User: The target is Arabidopsis thaliana MLP-like protein 328 (MLP328): MATSGTYVTEVPLKGSAEKHYKRWRSENHLFPDAIGHHIQGVTIHDGEWDSHGAIKIWNYTCDGKPEVFKERREIDDENMAVTFRGLEGHVMEQLKVYDVIFQFIQKSPDDIICKITMIWEKQNDDMPEPSNYMKFVKSLAADMDDHVLKA

The starting nanobody, numbered sequentially along its chain: AVQLQASGGGFVQPGGSLRLSCAASGFTFSDYAMGWFRQAPGKEREFVSAISWSGDSTYYADSVKGRFTISRDNSKNTVYLQMNSLRAEDTATYYCAADELITYSTPKEYDYWGQGTQVTVSS

Co-folded model of the target and the binder:
């Protein structure tokens, strides 16, 4: 019966939480070169790469299907967390609320957790729960890991 | 075959305590998040608590925060729910469940579910 919910998962990563956070917070222009099978492009619609409140457009492939997503981001430097608030895109045809929070937590000198929280509400009861999108964003965090270490 | 066997339910007076256990078999327990859900007669199943695969992160419904504590012992393939300061509205069948994702506000099907244990809080 519930048409809304929250998913949480944790992705183990290596290295520095600050470097991983910076990549997601400020360096989204590096995503196509790093994980181009998932993310083919990121462009600024409003603001700067590192701005709280910036609006960015993502071109990505999820489950073999090219999609577009427009988000406004909120930056929380104190907690090393960035929130992507869904504005427009293929996912918004299924969901009227789609917010994804990436938080980077240093566990030891070389071990990090990326905690991913997805807050969602379906457009209507007939829409599927967005577990495929959660799997997708989990894979982005996991696959970016090697590229943050090398940079 | 996967099994999640919940136990520890019973009758208790308001203000009392119970400890639920859920023993798991048939899958790699340490790869899964574990959750507790409950269902009272005539109501939808609702989230109670969840714990990450490592045990490092725990989550609680607002109605149980400060009263219930979830924990796990990966060496015994068991998740626990310590329930303190029980109230009449905690009366329900309590189910344990396992999944790779934690969810706490949705009827998402967890991969595996137990049969449940009855908790009754009454004077």
């Amino acid at each position: 019966m519930a048409t809304s919910g929250t998913y949480v998962t944790e992705v183990p990563l290596k290295g520095s939480a600050e470097k991983h956070y910076k990549r997601w917070r400020s360096e989204n222009h590096l995503f196509p070169d790093a994980i181009g099978h998932h993310i083919q492009g990121v462009t600024i619609h409003d603001g700067e790469w590192d701005s709280h409140g910036a609006i960015k457009i993502w071109n990505y492939t999820c489950d073999g299907k090219p999609e577009v997503f427009k988000e406004r981001r909120e930056i929380d430097d104190e907690n090393m967390a960035v929130t992507f608030r869904g504005l427009e895109g293929h996912v918004m045809e299924q969901l009227k609320v789609y917010d994804v929070i990436f938080q980077f937590i240093q566990k030891s000198p070389d071990d990090i957790i990326c905690k991913i929280t997805m807050i969602w509400e379906k457009q209507n009861d007939d829409m599927p729960e967005p577990s495929n999108y959660m799997k997708f964003v989990k894979s982005l965090a996991a696959d970016m890991d090697d590229h943050v270490l090398k940079a | 075959a996967v099994q999640l066997q919940a136990s520890g339910g019973g009758f208790v007076q308001p203000g009392g305590s119970l400890r639920l256990s859920c023993a798991a078999s048939g899958f790699t327990f340490s790869d899964y998040a574990m959750g507790w859900f409950r269902q009272a007669p005539g109501k939808e199943r609702e989230f109670v608590s969840a714990i990450s695969w490592s045990g490092d992160s725990t989550y609680y419904a607002d109605s149980v925060k400060g009263r219930f504590t979830i924990s796990r012992d990966n060496s015994k393939n068991t998740v626990y729910l310590q329930m303190n300061s029980l109230r009449a509205e905690d009366t329900a069948t309590y189910y344990c469940a396992a999944d790779e994702l934690i969810t706490y506000s949705t009827p998402k099907e967890y991969d595996y579910w137990g049969q449940g244990t009855q908790v009754t809080v009454s004077s």

Model: Every structure and binding effect discussed here is computed, not measured.

User: Is it correct to say that T106I/P107N outperforms the starting nanobody in predicted binding?

Model: No, the two are predicted to do equally poorly. Both swaps sit in the binder's CDR3 loop, and neither version settles reliably on the target, so there are no contacts to compare. The starting design remains the incumbent.

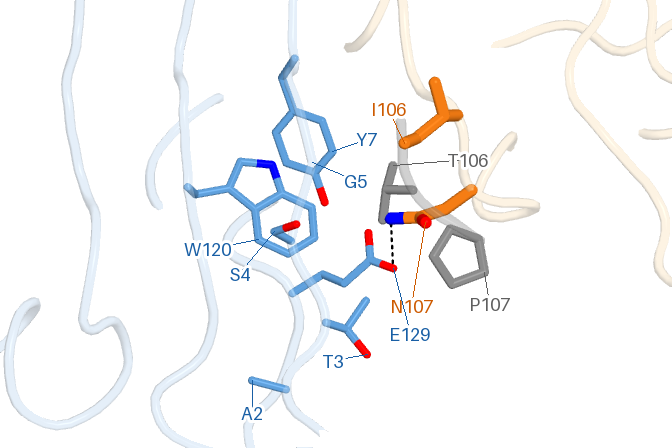
T106I/P107N with target residues including S4, Y7 and W120; old side chains are gray, new ones orange and target residues blue. The close-ups each come from a single predicted structure, whose polar contacts are dashed; the text counts only contacts that most of the models share.

User: Is L101Y/T106S expected to bind less or more avidly than the incumbent?

Model: More avidly, by prediction. These CDR3 swaps add an aromatic ring at 101 and remove a methyl at 106. The binder's placement is still uncertain, so contacts cannot explain the gain or assign it to either swap. Both carry forward in the new incumbent.

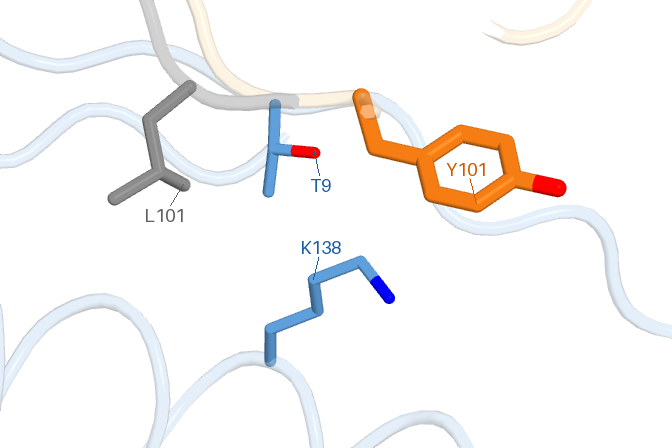
L101Y with target T9 and K138, the old binder laid onto the new pose.

User: Real talk, is S106T/E109Q bad news for binding?

Model: Yes, predicted binding suffers. This design restores threonine at 106 and removes a negative charge from CDR3, but with no dependable pose before or after, the cause is unclear. The incumbent keeps S106 and E109.

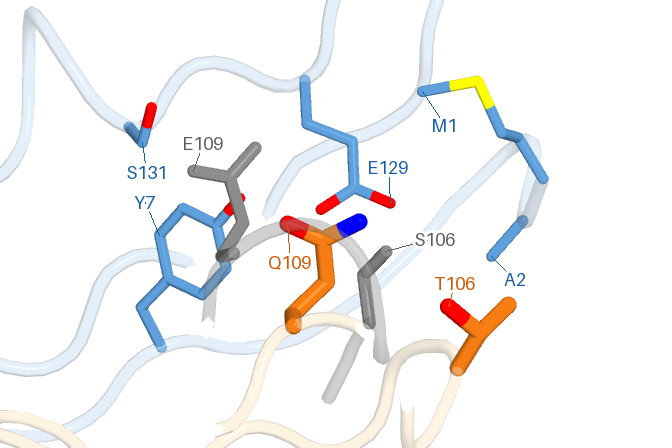
S106T/E109Q with target M1, A2, Y7, E129 and S131.

User: I only have budget for designs that improve binding. Does Y101W/S106L qualify?

Model: It qualifies; predicted binding goes up, and this becomes the incumbent. A credible pose now emerges. Binder W101 rests against target strand residues Y7 and T9 and helix residues S131, M134, K135 and K138, while binder L106 only grazes target A2 and S4. Tryptophan's broad ring plausibly bridges strand and helix, meeting aromatic, methionine and lysine carbons. That makes it the likelier contributor, though the swaps arrive together.

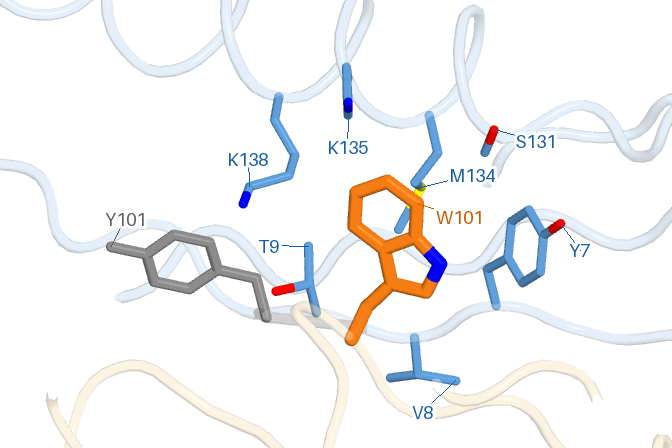
Y101W with target residues including Y7, T9, M134 and K138, the old binder laid onto the new pose.

User: Determine whether binding rises after S105D/L106T.

Model: No, it stays about flat in the prediction. In CDR3, S105 and L106 only skim the target's N-terminal stretch. Their replacements engage it more: D105 lies against target G5 and hydrogen-bonds to T6, and T106 bonds to the backbone of target S4. Binder Y104 also gains contact with target V8. The new bonds may only repay the cost of stripping water from polar groups. Neither swap is kept.

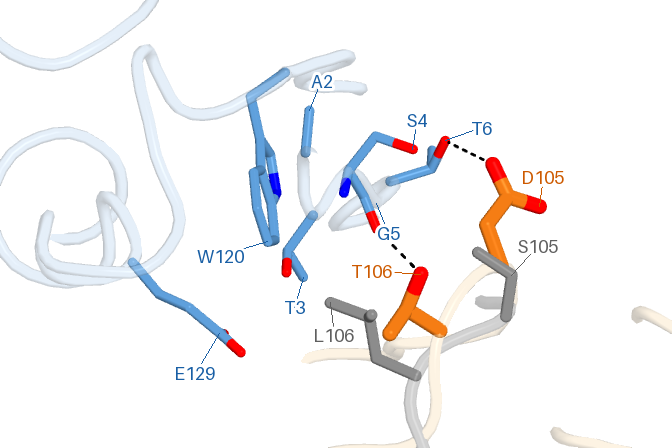
S105D/L106T with target residues including S4, G5 and T6.

User: Is it correct that Y59W/L106T outperforms the incumbent?

Model: No, it is predicted to underperform by a wide margin. In the incumbent, CDR2's Y59 sits against target V8 and hydrogen-bonds to target K115; after the swaps, no reliable pose remains. Since the previous design tolerates L106T, suspicion falls on the tryptophan, which is bulkier than tyrosine and lacks its hydroxyl. The incumbent stands.

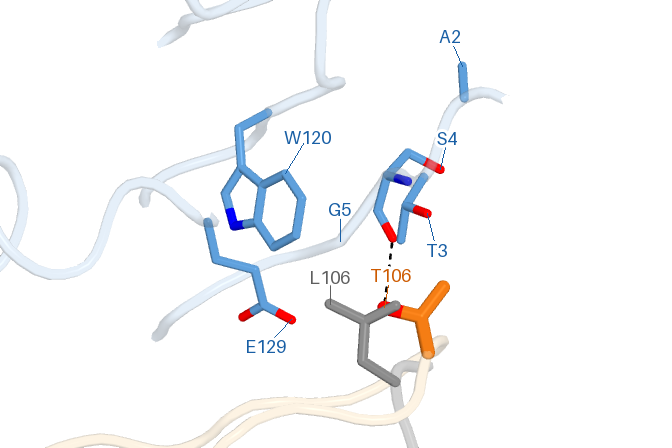
L106T with target residues including A2, S4 and W120.

User: Does L106T/K108L bind less or more avidly than the incumbent?

Model: About equally avidly, as modelled. Binder T106 trades leucine's glancing contacts for backbone hydrogen bonds with target T3 and S4, but binder Y59 loses its contact with target V8, perhaps offsetting that. CDR3 position 108 has no lasting contact with the target as either lysine or leucine. Nothing carries forward.

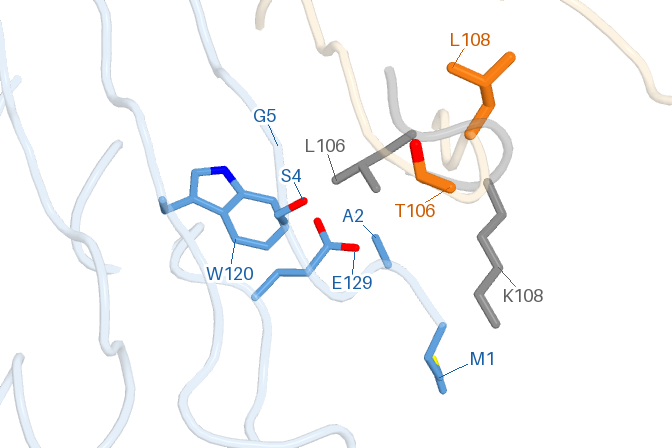
L106T/K108L with target residues including A2, S4 and E129.

User: Real talk, is I102V bad news?

Model: No, it's neutral news for predicted binding. This CDR3 residue pairs its backbone with that of target V8, which either side chain allows. Valine also nestles against V8, and binder S105 gains contact with target W120, without clear benefit. The incumbent keeps I102.

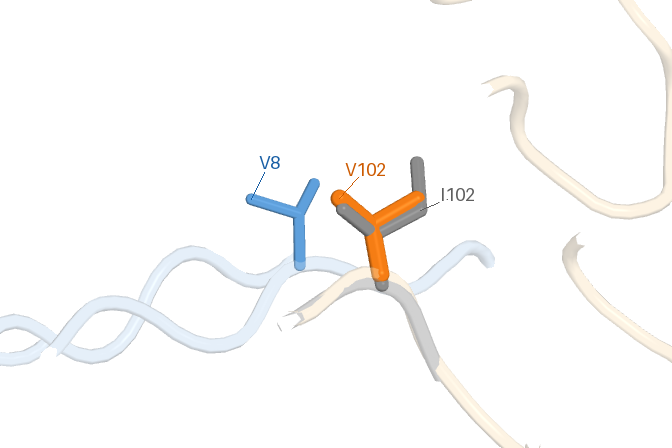
I102V with target V8.

User: My budget still covers only improvements. Does S57T/Y104F/L106T qualify?

Model: It qualifies; predicted binding goes up sharply, and all three swaps enter the incumbent. In CDR2, T57 keeps serine's hydrogen bond to target E10 and adds one from its backbone. In CDR3, F104 retains tyrosine's backbone pairing and packing with target T6, while T106 merely brushes target A2. Binder Y59 loses its bond to target K115.

Threonine's branching may steady CDR2, and phenylalanine may spare the cost of desolvating a hydroxyl. L106T brings no gain in earlier combinations, which points toward the other two swaps without isolating either.

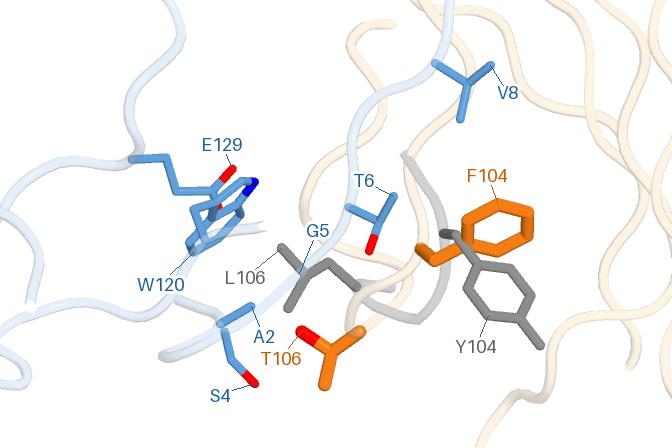
Y104F/L106T with target residues including A2, T6 and V8.

User: Determine whether binding rises after T57S/F104Y/T106S.

Model: No, predicted binding falls steeply. Binder S57 loses the backbone bond to target E10, Y104 holds target T6 much as phenylalanine does, and S106 only skims target T3 and S4. Binder Y59 regains its bond to target K115, evidently too little to compensate. The incumbent is unchanged.

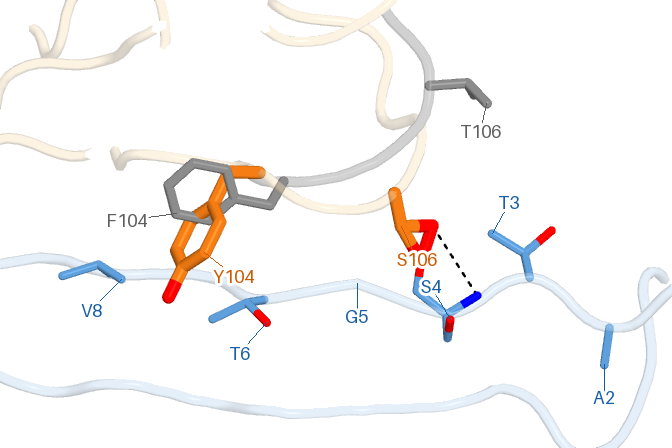
F104Y/T106S with target residues including T3, S4 and T6.

User: Would it be correct to say T57S/T103S/F104Y outperforms the incumbent?

Model: No, it is computed to underperform and is dropped. CDR3's S103 still leans on target Y7, as threonine does, but the backbone bonds from binder 57 to target E10 and from binder 104 to target T6 disappear. Binder S52 and Y59 gain contacts with target E10 and K115, respectively, yet the lost backbone bonds may matter more.

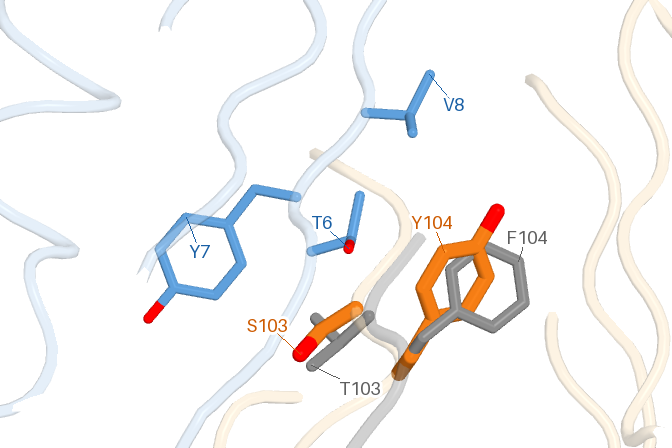
T103S/F104Y with target T6, Y7 and V8.

User: Does T57S/F104Y/E109Q bind less or more avidly?

Model: Less avidly, the prediction says, so the incumbent stays. Binder E109 lies against target E129, a like charge, whereas neutral Q109 hardly reaches it, which should ease repulsion but sacrifices packing. Binder Y104 keeps its hold on target T6 and Y59 regains target K115, while S57 again lacks the backbone bond to target E10. The recurring T57S/F104Y pair is the likeliest cause.

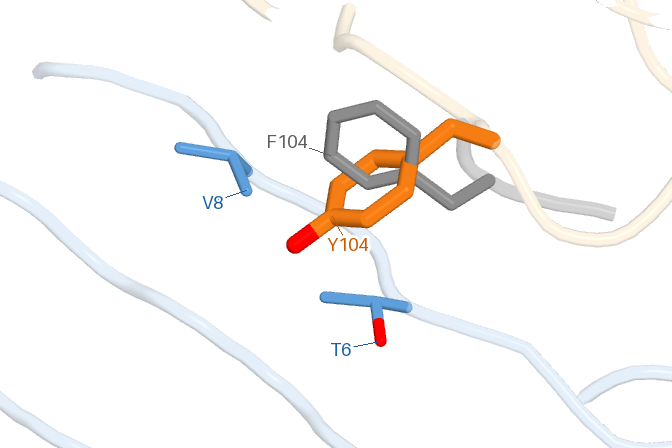
F104Y with target T6 and V8.

User: Real talk, is A33V/T57S/F104Y bad news for binding?

Model: Yes, predicted binding suffers badly, and the design is discarded. The incumbent's bonds to target E10 and T6 give way to an uncertain pose. Binder A33, in CDR1, has no stable target contact, but the other designs reverting 57 and 104 keep a pose. Valine may therefore crowd the binder's own loops, though the contacts do not show this.

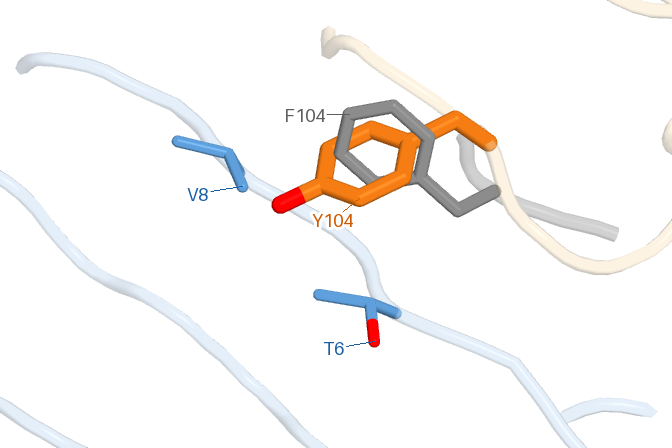
F104Y alongside target residues T6 and V8.

User: Does T103R/F104L earn a place in my improvements-only budget?

Model: It doesn't; predicted binding is about flat. Binder R103 keeps threonine's contact with target Y7 and adds hydrogen bonds to target Y7 and S131 and a salt bridge to E129. L104 preserves the backbone pairing and packing with target T6. Binder T106 gains contact with target W120 and E129, and binder D56 no longer sits close to the like charge of target E10. Immobilizing a flexible arginine or losing the aromatic ring might cancel these gains. The incumbent holds.

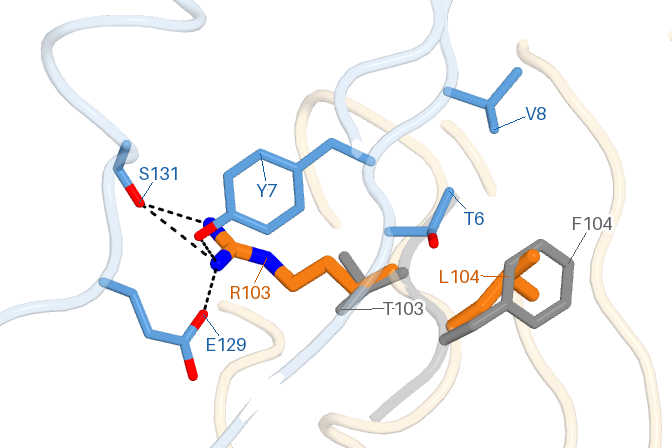
T103R/F104L with target T6, Y7, V8, E129 and S131.

User: Which design is best overall?

Model: The one carrying S57T/L101W/Y104F, with position 106 back at its original threonine: AVQLQASGGGFVQPGGSLRLSCAASGFTFSDYAMGWFRQAPGKEREFVSAISWSGDTTYYADSVKGRFTISRDNSKNTVYLQMNSLRAEDTATYYCAADEWITFSTPKEYDYWGQGTQVTVSS

It is predicted to bind far better than the start, with moderate confidence in the modelled interface.

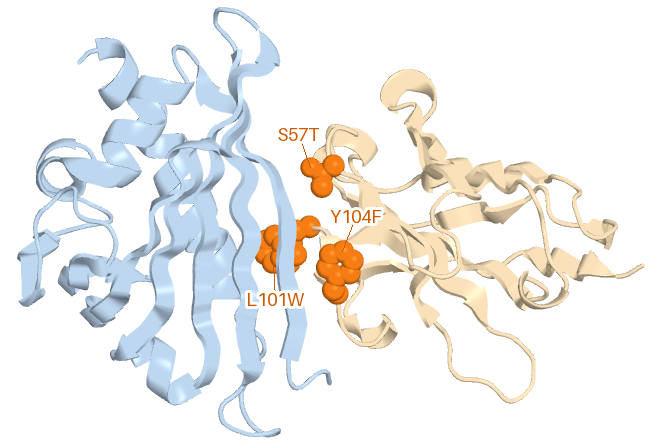
The whole final complex, target pale blue and binder pale orange, with side chains that differ from the start as orange spheres.

User: What does this target want from a binder?

Model: The predictions favor a CDR3 that runs along the target's first strand, pairing the backbones of binder 102 and 104 with target V8 and T6. Isoleucine or valine serves at 102. At 104 they favor a nonpolar side chain: phenylalanine, or leucine alongside R103. Tryptophan at 101 spans the target's strand and helix, beside a salt bridge from binder E100 to target K135.

In CDR2, they favor small hydroxyl residues, S52, S54 and T57, around target E10, although T57's benefit is never separated from that of the change at 104. Binder W53 covers target E10 and P12, D56 pairs with target K107, and Y59 rests on target V8.

The predictions argue against reverting 57 and 104 together and, less directly, against extra bulk at binder 33 or 59. Added polar contacts from binder 103, 105 or 106 bring no clear gain in the combinations tried, so more contacts alone need not mean stronger predicted binding.